User: The target is a PepSY-like domain protein, annotated as beta-lactamase-inhibitor-like, from the bacterium Sutterella megalosphaeroides; the sequence may be one domain of it. The binder is a 114-residue nanobody. Both are numbered sequentially along the chains shown here.

Target sequence: MADAVPEVVRAYVQTTFGDIPRIEWDFDEDTNTFEADFELAGDREVELRIRPDGTLFSAKEDVPASEIPEYVKAAALKEIPGARILGANKLTDRTGTVLWDVGLRATNNGRFYRNVRIPEQQLKR

Starting nanobody sequence: QVQLQESGGGLVQAGGSLRLSCAASGSISRFRTMGWYRQAPGKQREFVAISKRRRTDYAGSVKGRFTISRDNAKNTVYLQMNSLEPEDTAVYYCNVERFLDSYWGQGTQVTVSA

The predicted pose of the binder on its target:
Amino acid sequence: MADAVPEVVRAYVQTTFGDIPRIEWDFDEDTNTFEADFELAGDREVELRIRPDGTLFSAKEDVPASEIPEYVKAAALKEIPGARILGANKLTDRTGTVLWDVGLRATNNGRFYRNVRIPEQQLKR
Amino acid sequence: QVQLQESGGGLVQAGGSLRLSCAASGSISRFRTMGWYRQAPGKQREFVAISKRRRTDYAGSVKGRFTISRDNAKNTVYLQMNSLEPEDTAVYYCNVERFLDSYWGQGTQVTVSA
């Protein structure tokens, strides 16, 4: 699989994430996309789907709690007051829309897990 | 599309063991995230175990007693439950995720008698 991946698709990963030593590649016939799975430092998992022309189709990136934007954390806690934020996935869909899928441990004894999806606040370019 | 079917639940005495299975109906074996959750009557659903590419994590109340595993060739995830306690009584749900997609099973009842 890896040797069948177009250079422009490999270049997307290098340009966006730098030199990644091990990338697991696959191909999704349903979406006509190359799937890349790898880790960044700190056991942060990244899953990408990239079109044959090198443009991003979708992404799912682990983000530790300390790197979640404050407005995202505030919105998630508004949904579940008193919860503890554990981290998030930054999700990019096929339209380029970004959502933060925030993981929370709800309520007093820490037994209940919830996820809350918060839209990314777009900055003017 | 993916449908999930849990099995392996039942009635067991405290201290006993059960192994839950969750089989996915689709041909997609590349789910990177699979997990188990449970819900006791009158309570919210809670996290039990999660398996990612290189990482597993467990709720504190089950760590050391439960083990999540997966067989990608069969699109199946397992939960080995040892040293069961009455507090583990719940409906257990399987969850799988791939990119933005999230799928849940119907649940299997686990009942642990004193």
């Amino acid at each position: 699989m890896a040797d069948a991946v177009p250079e422009v698709v490999r270049a997307y990963v290098q340009t966006t994430f730098g030199d990644i030593p091990r990338i697991e590649w696959d191909f999704d016939e349903d979406t006509n996309t190359f799937e890349a799975d790898f880790e960044l430092a700190g056991d942060r998992e990244v899953e990408l789907r990239i079109r044959p022309d090198g443009t991003l189709f979708s992404a799912k990136e682990d983000v530790p709690a300390s790197e979640i934007p404050e407005y995202v954390k505030a919105a998630a806690l508004k949904e579940i007051p008193g919860a503890r934020i554990l981290g998030a996935n930054k999700l990019t869909d096929r339209t380029g829309t970004v959502l933060w899928d925030v993981g929370l441990r709800a309520t007093n004894n820490g037994r209940f897990y919830r996820n809350v999806r918060i839209p990314e606040q777009q900055l003017k370019r | 599309q993916v449908q999930l079917q849990e099995s392996g639940g039942g009635l067991v005495q405290a201290g006993g063991s059960l192994r839950l299975s969750c089989a996915a109906s689709g041909s997609i074996s590349r789910f990177r995230t699979m997990g188990w959750y449970r819900q006791a009557p009158g309570k919210q659903r809670e996290f039990v175990a999660i398996s990612k590419r290189r990482r597993t994590d467990y709720a504190g109340s089950v760590k050391g007693r439960f083990t999540i595993s997966r067989d990608n060739a069969k699109n199946t995830v397992y939960l080995q439950m040892n040293s069961l306690e009455p507090e583990d009584t719940a409906v257990y749900y399987c969850n799988v995720e791939r990119f933005l997609d999230s799928y849940w099973g119907q649940g299997t009842q686990v009942t642990v008698s004193a």

What does the site look like?

Expert: It is mostly beta strand and strongly acidic. E24, D26, D28, E35, D37, E39, D43, E45 and E47 of the target supply negative charge, while R49 and K60 are positive spots among them. At the edges lie S58, L91, T92 and D93, plus a patch around R111, F112 and Y113. The starting nanobody meets the acidic part with arginines: R30 and R32 in CDR1, R53 and R54 in CDR2, R98 in CDR3. Its framework residues K43, Q44, E46 and F47 cover the R111 to Y113 patch. All structures and binding effects discussed here are computed; none is measured.

User: Step 1 is R30S, in CDR1. R30 lies against the target's D26 and forms salt bridges with D26 and E35. What does serine do there?

Expert: The swap is computed to be unfavorable, so the starting design stays the reference. The model gives no reliable placement for S30, so no new contacts can be read. A likely reason is charge: serine is short and neutral, and cannot replace arginine's salt bridges to the two acids.

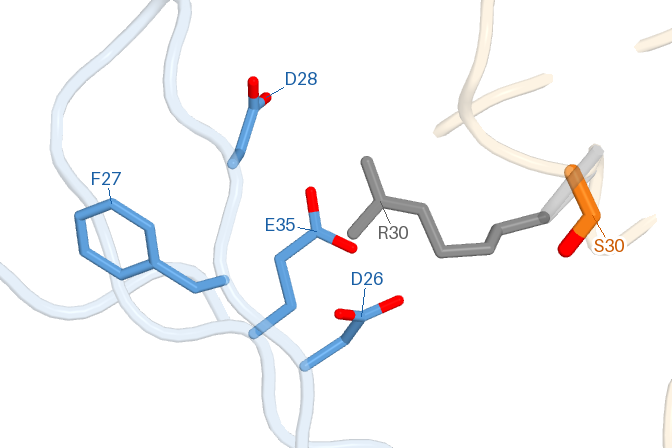
Close-up of R30S laid onto the earlier design's pose, with the old side chain in gray, the new one in orange, and the target's D26, F27, D28 and E35 in blue. These views use one predicted model apiece and draw its polar contacts as dashes; only those that persist from model to model count as bonds in the text.

User: Step 2 moves to CDR3 with F99Q. F99 sits against E35, E47, L48 and R49 of the target, a largely charged neighborhood for an aromatic ring. Does a polar side chain change much?

Expert: No, F99Q is predicted to be neutral, and the reference keeps F99. Q99 touches E47 and R49, and hydrogen-bonds to S58 and to the backbone of E47. Those polar contacts may roughly make up for the lost ring contacts.

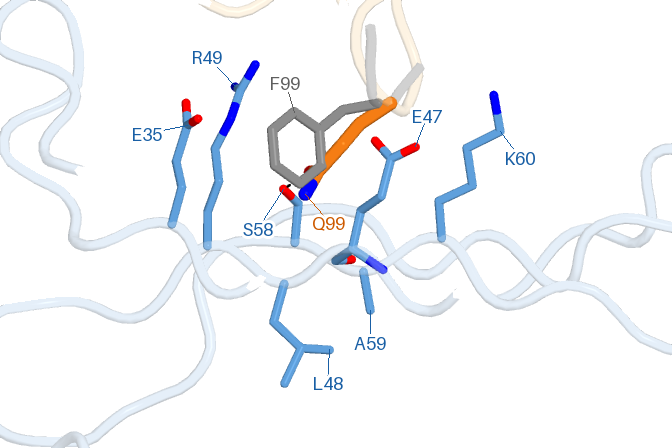
Close-up of F99Q, showing the target's E35, E47, L48, R49, S58, A59 and K60.

User: Step 3 is F99G, at the same position and from the same reference. It removes the side chain that touches E35, E47, L48 and R49. What happens?

Expert: This one is predicted to bind better, and G99 enters the reference. Glycine itself makes only slight contact with E47, R49 and K60, while the neighboring L100 now also reaches S58. The contacts don't fully explain a gain from touching less. One inference is that a bulky, greasy ring is a poor fit among these charged residues, so losing it costs little.

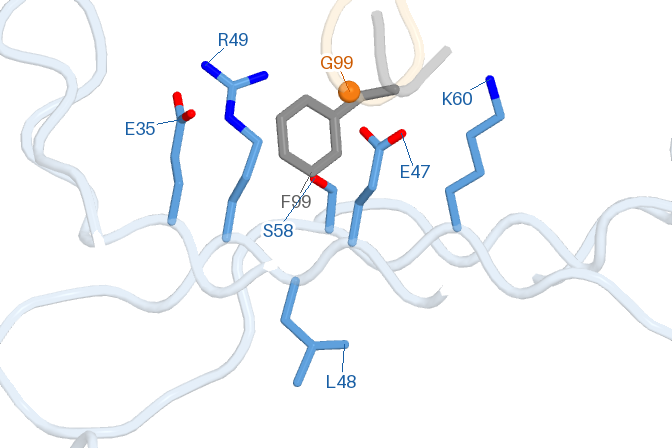
Close-up of F99G, showing the target's E35, E47, L48, R49, S58 and K60.

User: Step 4 is G99A, which adds one methyl group to a glycine that only grazes E47, R49 and K60. Is there room for it, and any use?

Expert: It is predicted to be neutral, so G99 remains. A99 rests against R49. Elsewhere, R98 gains a salt bridge with D30 but loses the one with E35, and K52 loses its contacts with E45 and D62. A methyl group is small and uncharged, which probably explains why it matters so little here.

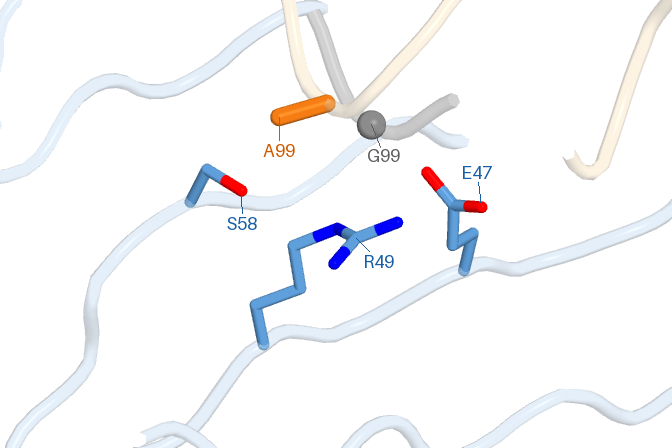
Close-up of G99A, showing the target's E47, R49 and S58.

User: Step 5 turns to CDR2 with R53D. In the reference, R53 touches E24 and D37 of the target and forms a salt bridge with E24. What does reversing the charge do?

Expert: The effect is large: R53D is predicted to bind far worse, and R53 stays. The model finds no dependable position for D53, so its contacts can't be described. The likely reason is repulsion, since the swap puts a negative charge near target acids that the arginine had been attracting.

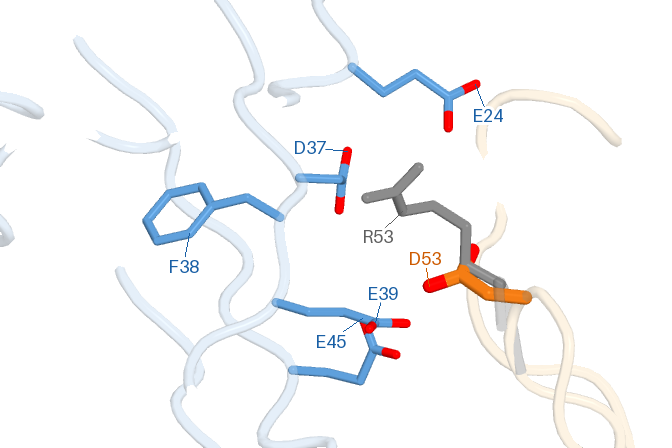
Close-up of R53D, showing the target's E24, D37, F38, E39 and E45.

User: Step 6 is R32N, back in CDR1. R32 forms salt bridges with E35 and D37 and lies against D37 and E47. Can a shorter, neutral, polar side chain stand in?

Expert: In the predictions it can: the swap comes out neutral, and the reference is unchanged. N32 hydrogen-bonds to E35 and E47. Around it, Q44 gains a hydrogen bond to R114, while R98 trades its E35 salt bridge for one with D30, and K52 no longer touches E45. Asparagine's polar group probably makes up for part of what the arginine's charge provided.

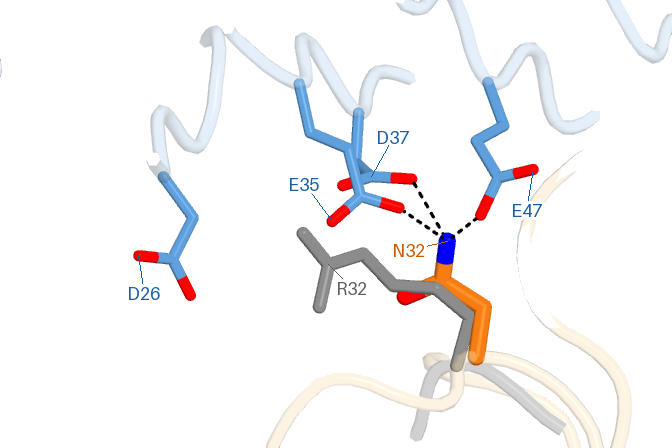
Close-up of R32N, showing the target's D26, E35, D37 and E47.

User: Step 7 is R32Q, replacing the same R32 and its contacts with E35, D37 and E47. Does a longer amide do any better?

Expert: R32Q is predicted to be neutral as well, so R32 is kept. Q32 only lies against E47, and both salt bridges are gone. Losing them at no predicted cost suggests that the charge at this position adds little, perhaps because other arginines already face the same acidic surface.

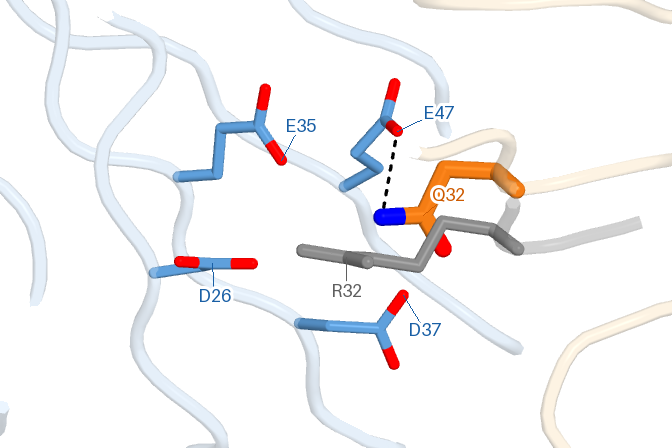
Close-up of R32Q, showing the target's D26, E35, D37 and E47.

User: Step 8 is E97D, in CDR3. E97 has one job in the model, a salt bridge with the target's K60. Is the shorter acid enough?

Expert: It appears to be. The swap is computed to make no real difference, and E97 stays in the reference. D97 keeps the salt bridge with K60. Both side chains carry the same negative charge, which is probably what counts opposite a lysine.

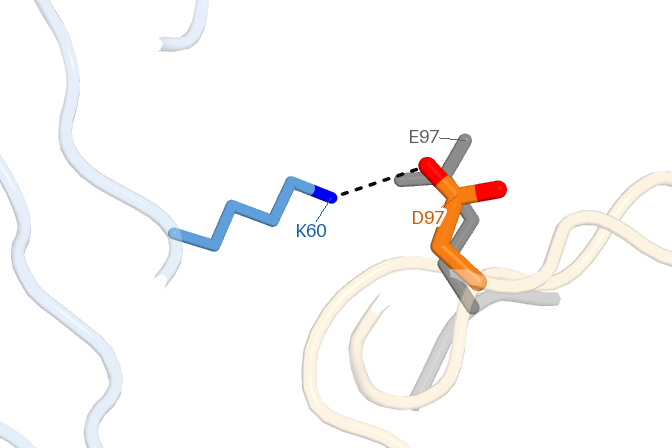
Close-up of E97D, showing the target's K60.

User: Step 9 is R32Y. The arginine's salt bridges with E35 and D37, and its contact with E47, give way to an aromatic ring with a hydroxyl. How does that fare?

Expert: Binding is predicted to be about equal, and the reference still has R32. Y32 makes only light contact with D37. The ring finds little to rest on, yet nothing is predicted to be lost, which again suggests that R32's own contacts are worth little.

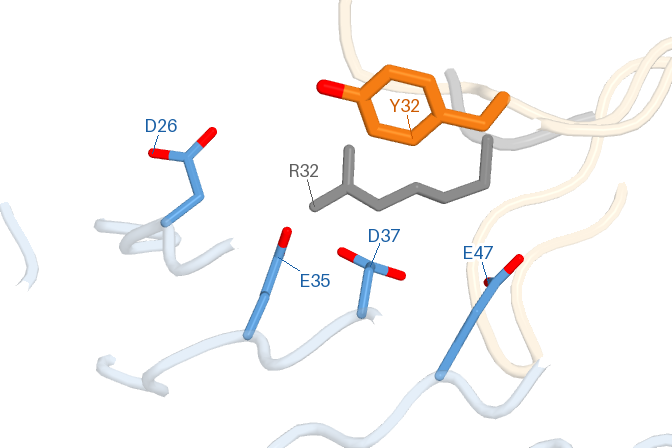
Close-up of R32Y, showing the target's D26, E35, D37 and E47.

User: Step 10 is R32P, a swap to a rigid residue with no charge and no polar side-chain group. It gives up the same contacts with E35, D37 and E47. Does CDR1 put up with it?

Expert: It seems to, since R32P is predicted to be neutral and R32 is retained. P32 has only a glancing contact with E47, and R53 stops touching E24. As with the other neutral residues tried here, the lost salt bridges seem not to be decisive.

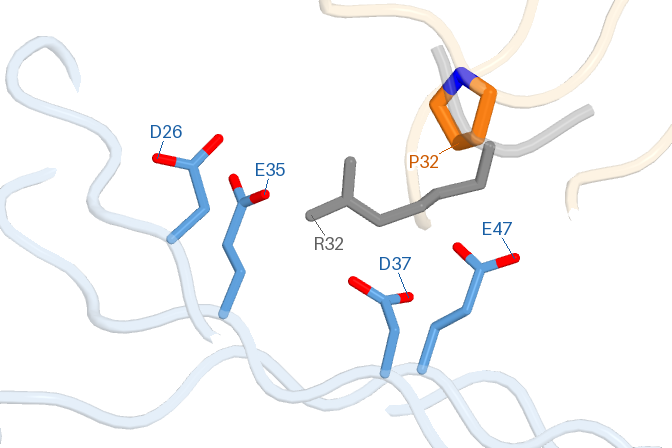
Close-up of R32P, showing the target's D26, E35, D37 and E47.

User: Step 11 is R98F, in CDR3. R98 lies against D28 and forms a salt bridge with E35, though it also sits near R49, which has the same charge. What does an aromatic ring do in its place?

Expert: It is computed to be unfavorable, so R98 remains. F98 has no trustworthy placement in the model. The probable reason is that phenylalanine is bulky but uncharged, so it cannot pair with D28 or E35. That loss seems to outweigh any relief from being away from R49.

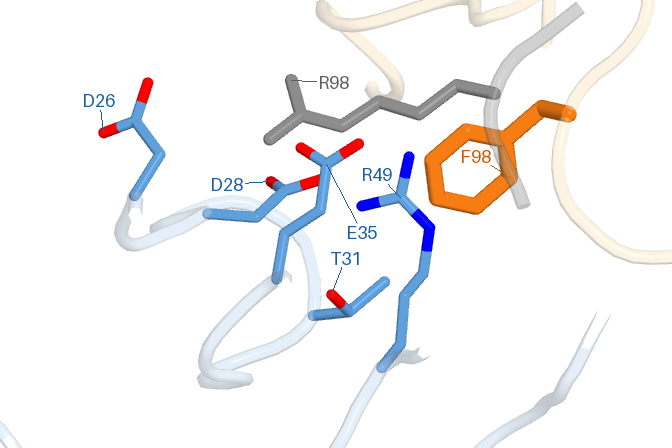
Close-up of R98F, showing the target's D26, D28, T31, E35 and R49.

User: Step 12 is R54K, in CDR2. R54 lies against E39, forms a salt bridge with it, and hydrogen-bonds to E45 through its own backbone. Is lysine equivalent?

Expert: Close to it: the prediction is neutral, and R54 stays. K54 still touches E39 and keeps the backbone hydrogen bond to E45, but the salt bridge is no longer seen. Nearby, R32 gains a salt bridge with E24 and loses its contact with E47. Lysine has the same charge and a similar length, which fits the small effect.

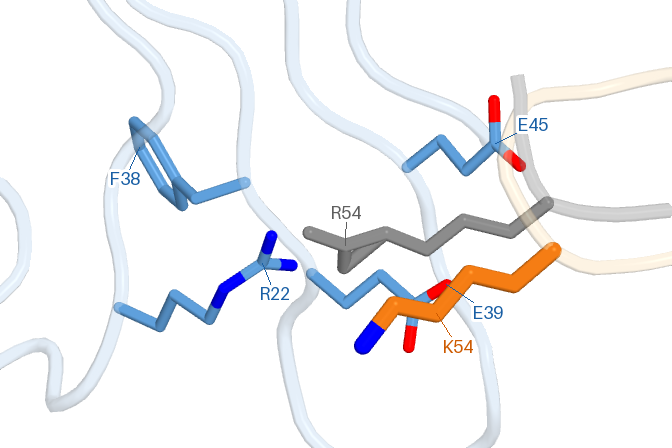
Close-up of R54K, showing the target's R22, F38, E39 and E45.

User: Step 13 is R55H, next door in CDR2. R55 has only slight contact with D43 and E45. Does histidine find more to do?

Expert: It finds more contacts, but the swap is predicted to be neutral and R55 is kept. H55 hydrogen-bonds to E39 and lies against D43 and E45. Why these add nothing isn't clear from the contacts; perhaps the position is too marginal for them to count.

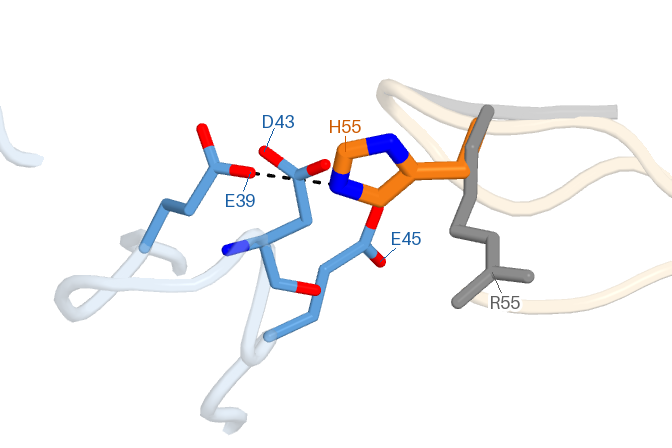
Close-up of R55H, showing the target's E39, D43 and E45.

User: Step 14 is R54Y. The reference R54 has its contact and salt bridge with E39, plus the backbone hydrogen bond to E45. Tyrosine gives up the charge for a ring and a hydroxyl. Good or bad?

Expert: It is predicted to bind far better, and Y54 joins G99 in the reference. Y54 touches E24, D37, F38, E39 and E45. Its side chain hydrogen-bonds to E24 and to the backbone of D37 and F38, and its own backbone keeps the bond to E45. R30 also gains a salt bridge with E29, while L100 loses its contact with S58. The likely reason is that the ring offers a broad surface and the hydroxyl adds polar bonds, together worth more than one salt bridge.

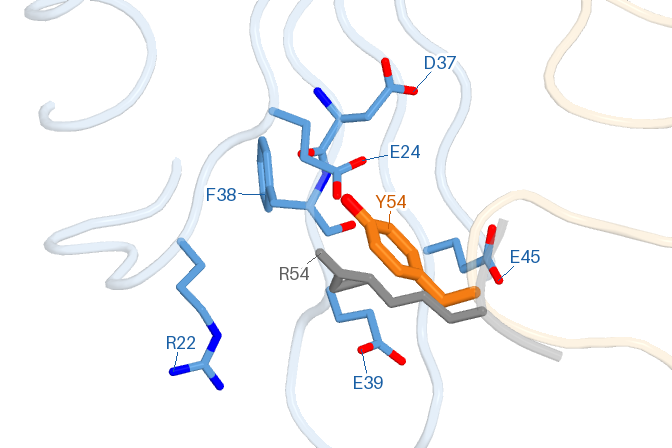
Close-up of R54Y, showing the target's R22, E24, D37, F38, E39 and E45.

User: Step 15 is R55K. In the new reference, R55 touches D43, forms a salt bridge with it, and hydrogen-bonds to E45 through its backbone. Does lysine hold on to that?

Expert: Only the backbone hydrogen bond to E45 remains. Even so, R55K is predicted to be neutral, and R55 stays. The side chain's pairing with D43 therefore seems to contribute little, in line with the histidine result.

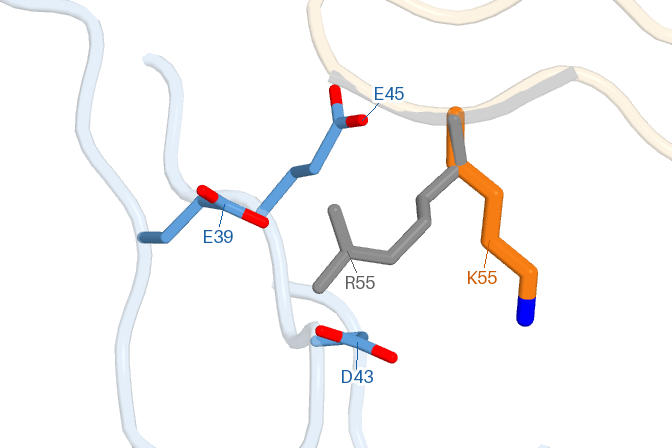
Close-up of R55K, showing the target's E39, D43 and E45.

User: Step 16 is R98M. R98 now forms salt bridges with D28 and E35 and touches D28 and R49. Methionine is long and flexible but uncharged. Can it fill in?

Expert: No, this swap is predicted to be strongly deleterious, and R98 is kept. M98 has no lasting contact with the target. R53 gains a salt bridge with D37, and L100 gains a backbone hydrogen bond to R117, but R30 loses its bonds to E29 and to the backbone of F27, and R32 loses its salt bridge with E35. Like phenylalanine, methionine has no charge to offer the acids, which probably explains the loss.

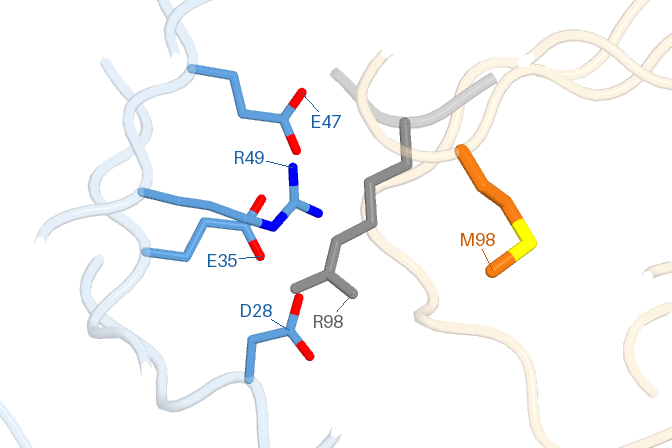
Close-up of R98M, showing the target's D28, E35, E47 and R49.

User: Step 17 is L100H, at the CDR3 position where L100 sits against L91 and D93. Does a polar ring suit this edge of the site?

Expert: L100H is predicted to bind worse, so L100 stays for now. Yet H100 makes more contacts: it touches S58, L91, T92 and D93, its side chain hydrogen-bonds to the backbone of A59 and T92, and its own backbone bonds to R117. Those contacts don't explain the result. Part of the cost may lie elsewhere, because R30 loses its salt bridges with D28 and E29 and its bond to the backbone of F27.

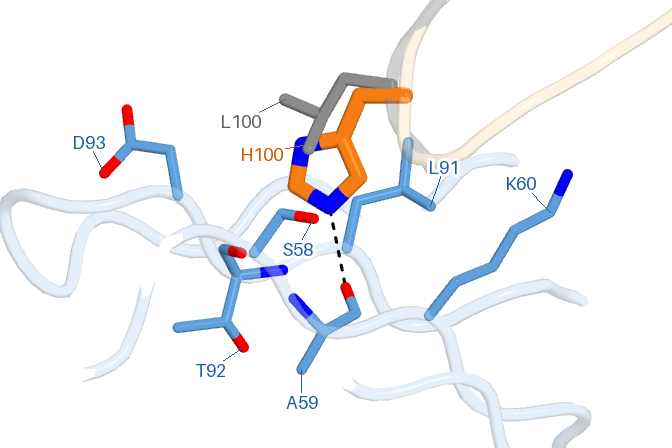
Close-up of L100H, showing the target's S58, A59, K60, L91, T92 and D93.

User: Step 18 returns to CDR1 with R32D. R32 now has salt bridges with D26, E35 and D37. What if the charge is negative instead?

Expert: That is computed to be highly unfavorable, and R32 remains. D32 forms a salt bridge with R49 but ends up close to E35 and E47, which carry the same charge. R53 gains salt bridges with E35 and D37, while R98 loses its own with E35. Repulsion from the target's acids is the likely cause, one that the neutral residues tried here don't suffer.

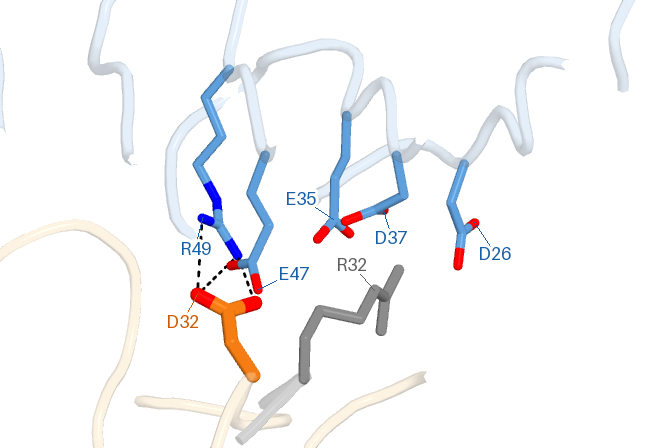
Close-up of R32D, showing the target's D26, E35, D37, E47 and R49.

User: Step 19 is L100P. The leucine's contacts are with L91 and D93. What does proline, smaller and more rigid, do in its place?

Expert: It is predicted to be beneficial, and P100 enters the reference. P100 lies against S58, T92 and D93, giving up L91. Elsewhere, T33 gains a hydrogen bond to K60, and R30 exchanges a salt bridge with E29 for one with E35. Proline's compact, rigid shape may suit this edge, though the contacts alone don't settle it.

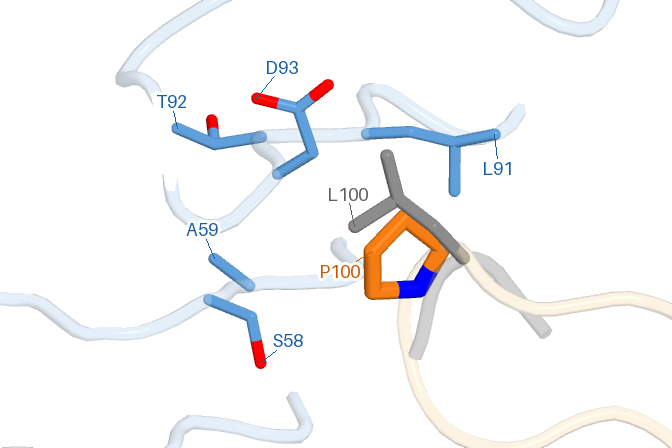
Close-up of L100P, showing the target's S58, A59, L91, T92 and D93.

User: Which design is the best overall, then?

Expert: It is the last reference, which carries F99G/R54Y/L100P. It is predicted to bind far better than the starting nanobody, and its modelled interface is confident. Whether it really binds is unknown.

Final nanobody sequence: QVQLQESGGGLVQAGGSLRLSCAASGSISRFRTMGWYRQAPGKQREFVAISKRYRTDYAGSVKGRFTISRDNAKNTVYLQMNSLEPEDTAVYYCNVERGPDSYWGQGTQVTVSA

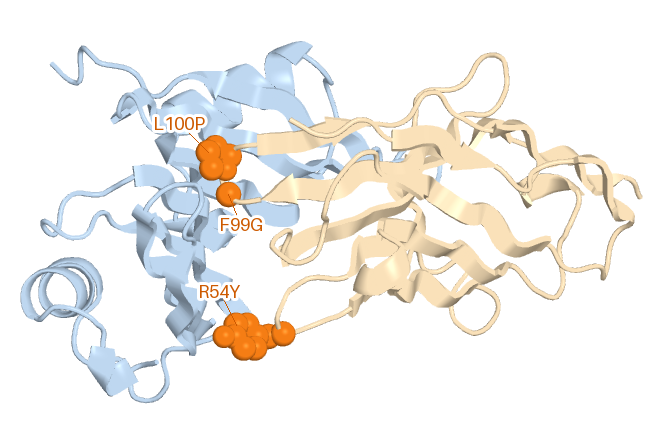
The whole final complex, with the target in pale blue, the binder in pale orange, and the side chains that differ from the start as orange spheres.

User: What does this target want from a binder?

Expert: Above all, the predictions favor positive charge facing the acidic strands, at particular positions. R98 matters most clearly: it pairs with D28 and E35, and both uncharged replacements are predicted to hurt. R30 also looks important, on the evidence of serine alone. At position 53, an acid is predicted to be very harmful, but no neutral residue is tried, so the need for arginine itself is unproven. Position 32 is more forgiving: asparagine, glutamine, tyrosine and proline all come out neutral, and only aspartate is predicted to hurt.

Position 54 favors an aromatic side chain with a polar group. Tyrosine, which reaches E24, D37, F38, E39 and E45, is predicted to do far better than arginine, while lysine only matches arginine. Position 55 is a minor one, where arginine, histidine and lysine come out alike.

In CDR3, position 99 favors something small: glycine is predicted to beat phenylalanine, and alanine matches glycine. Position 100 favors proline over leucine, with histidine worse, for reasons the contacts leave open. At position 97, an acid of either length keeps the salt bridge with K60, though no uncharged residue is tested. The framework contacts around F112 and Y113, and K52's pairing with D62, are never varied, so their value is unknown.

What the predictions advise against is placing acids opposite the acidic strands, and removing the charge at position 98. They also caution against judging a swap by its number of contacts: H100 gains several and is predicted to bind worse, while G99 loses most of them and is predicted to bind better.